Mutating a nanobody against an exo-alpha-sialidase

The target is an exo-alpha-sialidase from Rhodospirillales, possibly a single domain of it: MTIALVDGFFTEAGSSDQVSLKDRFNLSLHGNFTATVVLQRSFDRGVTWHAVEALTAPIQTTGDEPEAYVNYRLSCTSYTAGPVFYRLSQ

The starting nanobody, numbered sequentially like the target: EVKLVESGGGLVQPGGSLRLSCAASGSLSNFVLLGWYRQTPGKQRDLVADITSFGRTNYGDSVKGRFTISRDNTKNTVYLQMNSLKPEDTAVYYCYGMDYDVNEYWGQGTQVTVSS

Folding the sequences together gives this model.
Amino acid sequence: MTIALVDGFFTEAGSSDQVSLKDRFNLSLHGNFTATVVLQRSFDRGVTWHAVEALTAPIQTTGDEPEAYVNYRLSCTSYTAGPVFYRLSQ
Amino acid sequence: EVKLVESGGGLVQPGGSLRLSCAASGSLSNFVLLGWYRQTPGKQRDLVADITSFGRTNYGDSVKGRFTISRDNTKNTVYLQMNSLKPEDTAVYYCYGMDYDVNEYWGQGTQVTVSS
């Protein structure tokens, strides 16, 4: 049973809390928004971050992380209108 | 060294069209996100359009339906096709890129002036 969850919303540029994800995980962005959100991951406990994918519209999808102890977050890099509701979980 | 160089700005009458180009010094595959911003005198810089590595696009509200962002990976160039131009579109237009290490890059800007 999964215990990893980050959820919330953006009303301006900024980043979500980070969460450790391994294997299959859920990614949800929803709402009526105009914004760009970048899914990012870190191999060093949040010191440096790398882009996985840029997201510009609502999406319901999954990812797969083969390595243990990789942290993920969402970063809203451009915000015009929202809110952008998000969820990273497993 | 990553460089973004804009071209194609100029003076155009209302209702006209203009195409901006942004040439990257390396492969566009180095960027997770590419786009265009603009800044008008007395106002903050606004998103015009961006395009992801998978071709998804996002547009500012005031340009939807009139502007189109695209890219040509063989020419390492991002385009902004601007149609039905209005005086309110007068601004300096900046090319923008973010690489996979979340480094951000800006061009020097190109002036677009729409004058009746």
């Amino acid at each position: 049973m999964t215990i990893a969850l980050v959820d919330g919303f953006f009303t301006e540029a900024g980043s979500s809390d980070q969460v450790s994800l391994k294997d299959r995980f859920n990614l949800s962005l929803h709402g009526n928004f105009t914004a760009t959100v970048v899914l990012q991951r870190s191999f060093d406990r949040g010191v440096t971050w790398h882009a996985v994918e840029a997201l510009t519209a609502p999406i319901q999808t999954t990812g797969d992380e083969p390595e243990a102890y990789v942290n993920y977050r969402l970063s809203c890099t451009s915000y015009t209108a929202g809110p952008v509701f998000y969820r990273l979980s497993q | 060294e990553v460089k973004l160089v804009e071209s194609g700005g100029g003076l155009v009458q209302p209702g006209g069209s203009l195409r901006l180009s942004c040439a990257a010094s390396g492969s566009l595959s180095n960027f997770v996100l590419l786009g265009w911003y603009r800044q008008t005198p007395g106002k903050q810089r606004d998103l015009v359009a961006d395009i992801t590595s998978f071709g998804r696009t996002n547009y500012g509200d005031s340009v939807k339906g009139r502007f189109t962002i695209s890219r040509d990976n063989t020419k390492n160039t991002v385009y902004l096709q601007m149609n039905s131009l209005k005086p309110e579109d007068t601004a300096v237009y900046y090319c923008y890129g973010m690489d996979y290490d979340v480094n951000e890059y800006w061009g020097q800007g190109t002036q677009v002036t729409v004058s009746s």

All structures and binding effects described here were computed, and none was measured.

The first trial made the mutation T57->N in the nanobody's CDR2, and the prediction was essentially unchanged. T57 had formed a backbone hydrogen bond with target T56, whereas asparagine only grazed that residue, and binder N58 lost its hydrogen bond to target T36. The starting design remained the reference, the best so far and the basis for the next trial.

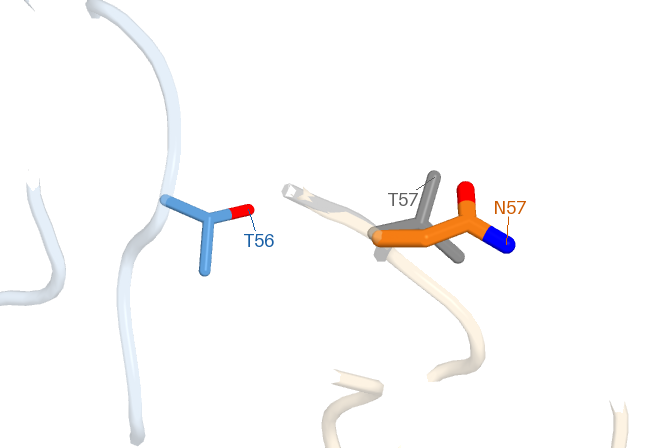
T57->N beside target T56, with the old side chain in gray, the new one in orange and target residues in blue. Each close-up shows one of several predicted models, with close polar atoms joined by dashes; the text follows the consensus of the predictions, so the two can differ.

Trial 2, L33->E/N58->Y, was strongly disfavored by the calculation. L33 in CDR1 had rested against target T36, while N58 had hydrogen-bonded to T36 and the A35 backbone. The variant could not be placed reliably. Burying a charge or crowding in a ring could each have been responsible.

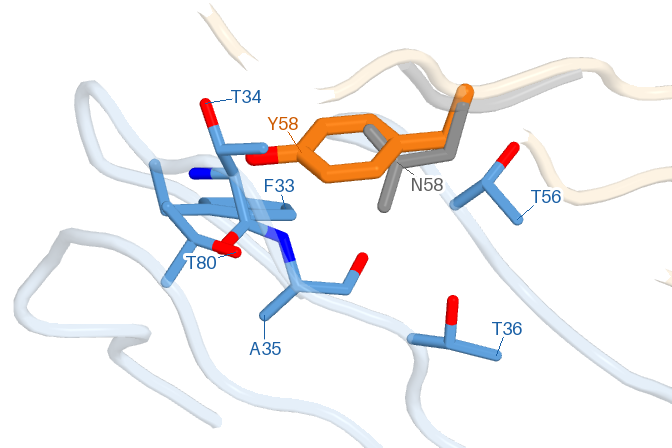
N58->Y laid onto the earlier pose, near target T34, A35, T36 and T56.

In trial 3, T52->I in CDR2 was expected to reduce affinity. Threonine had sat against target A54, and with isoleucine no dependable pose emerged. The larger side chain may not have fitted there.

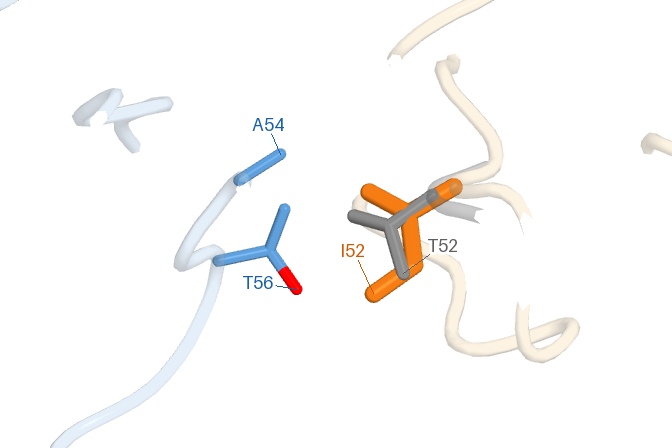
T52->I with target A54 and T56.

Trial 4 combined V32->F/T52->W and came out far behind in the prediction. V32 in CDR1 had lain against target A51 and E53, and T52 against A54. Putting aromatic rings in both places plausibly held the proteins apart, though the pose was too uncertain to tell.

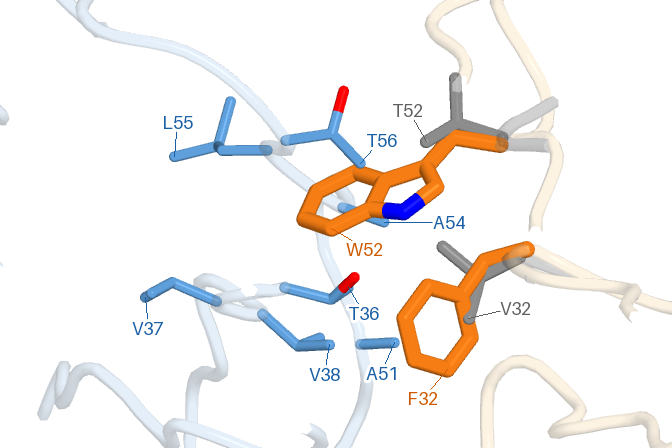
V32->F/T52->W laid onto the earlier pose, near target T36, V38, A51, A54 and T56.

The calculation disfavored V32->A/F54->R in trial 5. Both original residues had touched target E53, F54 doing so from CDR2. Arginine could in principle pair with that glutamate, but no trustworthy complex was found, and its effect could not be separated from that of trimming the valine.

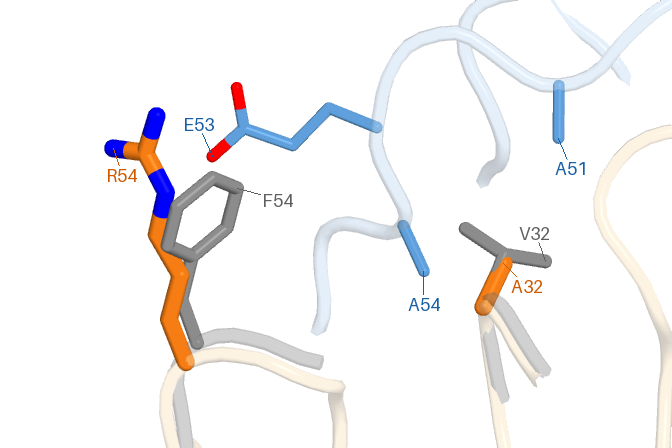
V32->A/F54->R with target A51, E53 and A54.

Trial 6 tested V32->K alone, which was expected to reduce affinity sharply and left the pose unresolved. Although target E53 offered an opposite charge nearby, this spot beside target A51 seemed to suit a compact, nonpolar side chain better than a long, charged one.

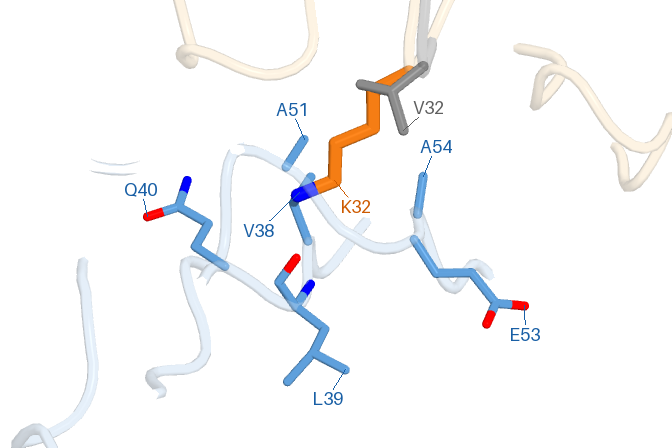
V32->K laid onto the earlier pose, near target V38, Q40, A51, E53 and A54.

Trial 7, Y100->I in CDR3, came out ahead in the prediction and became the reference. Isoleucine kept the backbone-to-backbone hydrogen bond with target A51 but gave up tyrosine's close packing there. The nanobody also shifted: its L33 moved from target T36 to A54, its D50 bonded to target T56 instead of T36, and its T52 traded contact with target A54 for a hydrogen bond to E53. The gain may have come from this rearrangement more than from isoleucine itself.

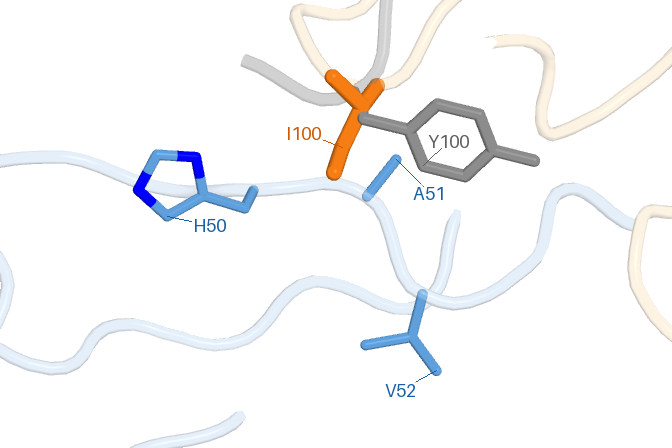
Y100->I with target H50, A51 and V52.

N58->L/I100->W, in trial 8, was expected to enhance affinity and was carried forward. In the shifted pose, N58 had hydrogen-bonded to target T56 and touched A57. Leucine spread across target T34, A35, T36 and T56, whose methyl groups could suit a nonpolar partner. Tryptophan kept the backbone bond to target A51 and restored packing against it. The pose moved again, returning binder L33 and D50 to target T36 and V32 to target E53. Neither mutation could be credited alone.

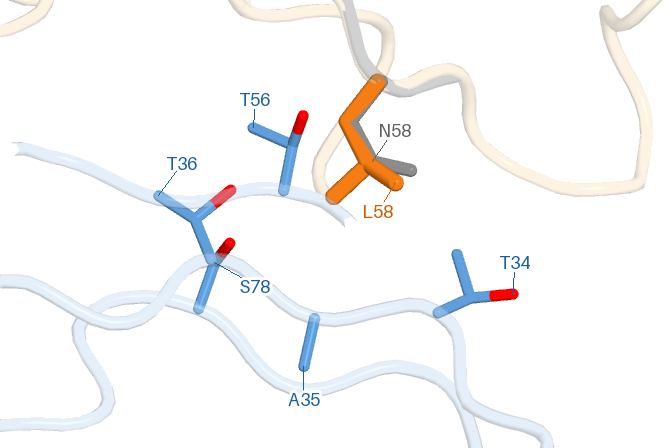
N58->L with the old binder laid onto the new pose, near target T34, A35, T36, T56 and S78.

Trial 9 introduced F54->K/D101->N, which the calculation favored, making it the new reference. Lysine stayed against target E53, as phenylalanine had, and added a salt bridge. In CDR3, asparagine preserved the aspartate's hydrogen bond to target H50, so that bond did not need a charged partner. Both changes made the nanobody more positive, which may have helped near the glutamate.

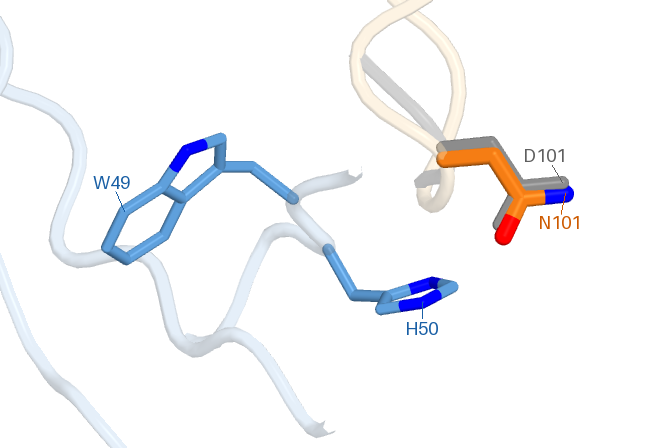
D101->N with target W49 and H50.

Trial 10, L58->H/V102->N, fell behind in the prediction. Histidine hydrogen-bonded to target T36, S78 and T80. V102 in CDR3 had nestled against target Q40, W49, H50 and A51, and asparagine replaced that with hydrogen bonds to Q40 and the W49 backbone. Binder V32 also left target E53. Polar groups must shed water to make such bonds, so the new ones perhaps failed to repay the lost nonpolar contact.

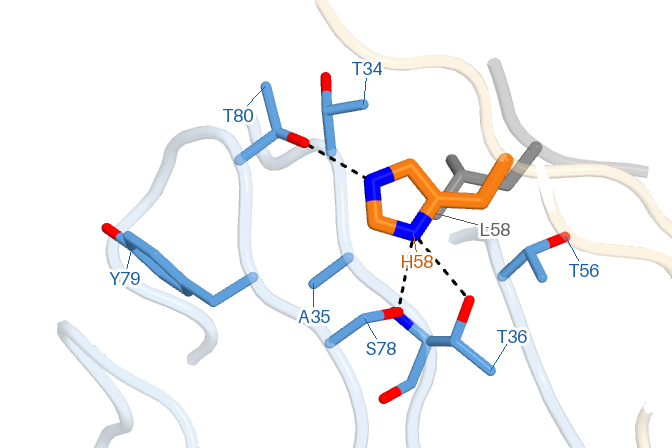
L58->H with target T34, A35, T36, T56, S78, Y79 and T80.

In trial 11, the CDR2 pair D50->Q/Y59->N was expected to reduce affinity. Glutamine still hydrogen-bonded to target T36, and position 59 only brushed target T34 before and after. Binder V102 slipped off target W49, but otherwise the contacts did little to explain the result.

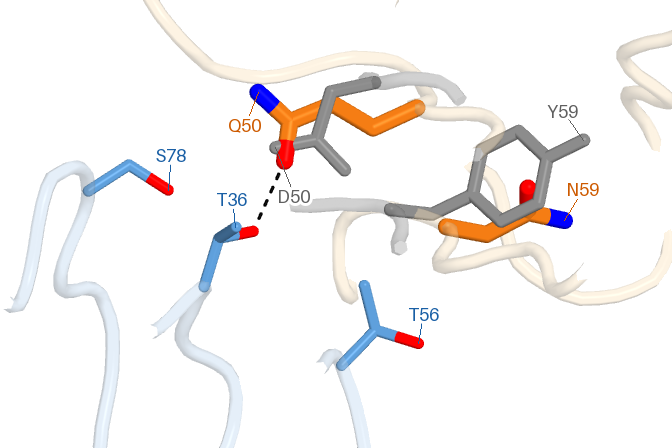
D50->Q/Y59->N with target T36, T56 and S78.

L33->V/L58->I came out about level in trial 12, and the reference stood. The shorter valine hardly reached target T36, while isoleucine covered target T34, A35 and T56 but not T36. Binder D50 gained a hydrogen bond to target S78, while binder V32 and T57 lost their links to target E53 and T56, respectively. These conservative nonpolar swaps appeared to be tolerated together.

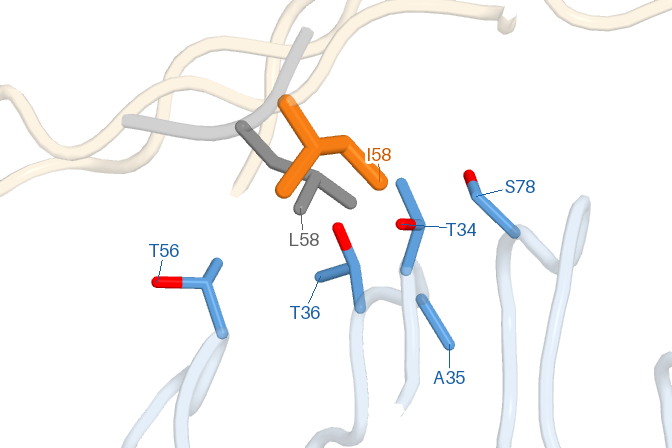
L58->I with target T34, A35, T36, T56 and S78.

The calculation strongly disfavored trial 13, L58->P/V102->A. Of the earlier partners on the target, proline retained only T56 and alanine only W49. Binder R56 also lost its salt bridge to target E53, and binder T57 its backbone bond to target T56. Shrinking both side chains probably uncovered too much surface, and proline may also have distorted the backbone.

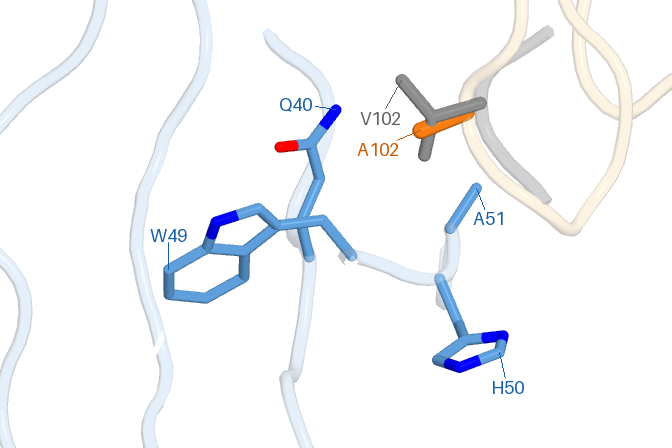
V102->A with target Q40, W49, H50 and A51.

Trial 14, T52->P/T57->I, was expected to enhance affinity and took over as the reference. Proline kept threonine's contact with target A54 and extended it to T56, suggesting that a compact ring fitted well. Isoleucine made no lasting contact, and the backbone bond to target T56 passed from position 57 to binder R56, which also met target A57. Binder L33 gained contact with target A54. The pair was favored even though binder K54 and R56 both lost their salt bridges to target E53.

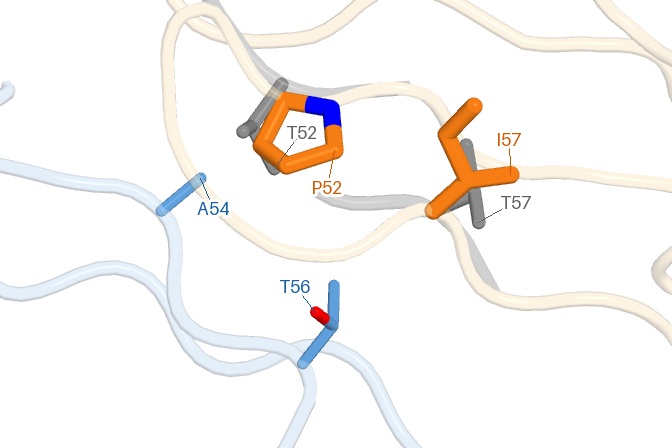
T52->P/T57->I with target A54 and T56.

Trial 15 tried P52->F/W100->I and finished far behind in the prediction, without a reliable pose. Proline had fitted against target A54 and T56, and tryptophan against A51. Isoleucine at 100 had been favored in trial 7, so the bulky phenylalanine was the likelier cause, although the background had since changed.

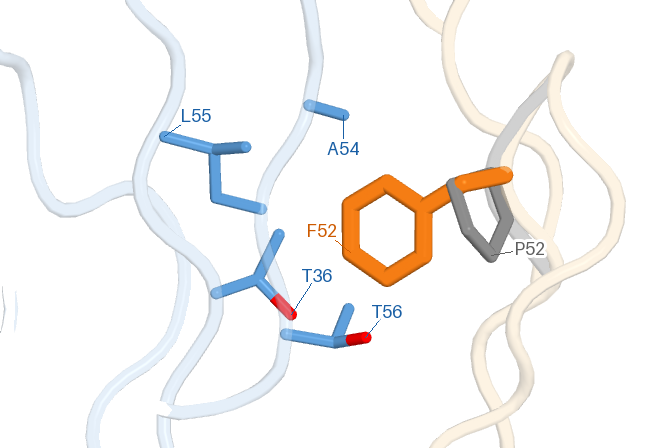
P52->F laid onto the earlier pose, near target T36, A54, L55 and T56.

P52->Y/L58->T, in trial 16, was expected to reduce affinity greatly, and again the nanobody could not be placed with confidence. Tyrosine brought another large ring to the site by target A54, while threonine offered less nonpolar surface than leucine for target T34, A35 and T56. Either could have contributed.

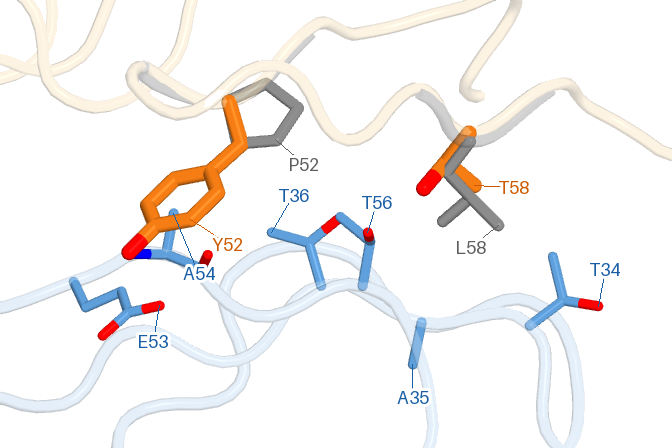
P52->Y/L58->T laid onto the earlier pose, near target T34, A35, T36, A54 and T56.

Trial 17, P52->L/D99->A, was heavily disfavored by the calculation. Leucine touched target A54, L55 and T56, while position 99 in CDR3 lost its faint contact with target A51. Binder K54 regained its salt bridge and D50 bonded to target S78, but binder V32 left target E53 and L33 left target T36 and A54. The larger leucine may have levered CDR1 away, though a role for the lost aspartate could not be excluded.

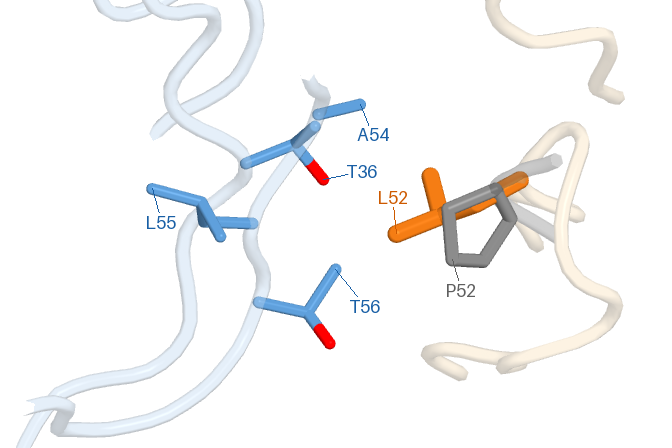
P52->L with target T36, A54, L55 and T56.

The best design overall came from trial 14 and differed from the start by T52->P/F54->K/T57->I/N58->L/Y100->W/D101->N. It came out far ahead of the start in the prediction, with a confidently modelled interface.

Its sequence was: EVKLVESGGGLVQPGGSLRLSCAASGSLSNFVLLGWYRQTPGKQRDLVADIPSKGRILYGDSVKGRFTISRDNTKNTVYLQMNSLKPEDTAVYYCYGMDWNVNEYWGQGTQVTVSS

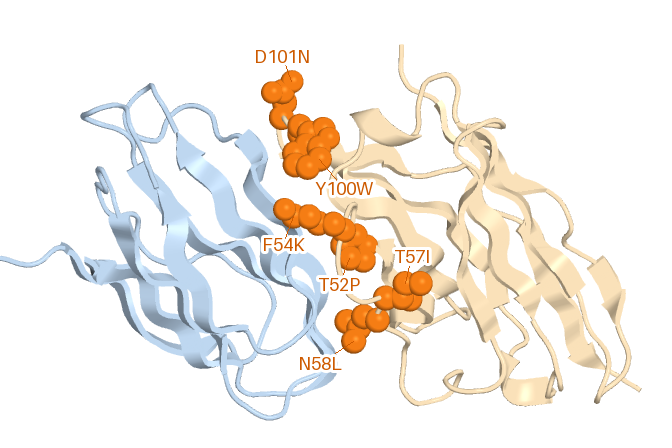
The whole final complex, with the target in pale blue, the binder in pale orange and the side chains that differ from the start as orange spheres.

For this target, the predictions favored close nonpolar cover of a strand surface rich in alanine and threonine. On the binder, that meant valine at 32 against target A51, E53 and A54, leucine at 33 over T36 and A54, and a compact proline at 52 against A54 and T56. It also meant leucine or isoleucine at 58 across target T34, A35 and T56, methionine at 98 against V38 and T77, and valine at 102 beside Q40, W49, H50 and A51.

Hydrogen bonds completed the modelled interface, from binder Y37 in the framework to target S78, D50 to target T36, N101 to target H50, and the R56 backbone to target T56. Position 100 held its backbone bond to target A51 as tyrosine, isoleucine or tryptophan, with the aromatic residues adding packing. Lysine at 54 lay against target E53, but a salt bridge there was dispensable.

The predictions argued against anything bulkier than threonine or proline at binder position 52, against lysine at 32, and against shrinking 58 and 102 together or making both polar. Much of this evidence came from paired mutations, but it consistently favored a snug fit over simply adding hydrogen bonds or charges.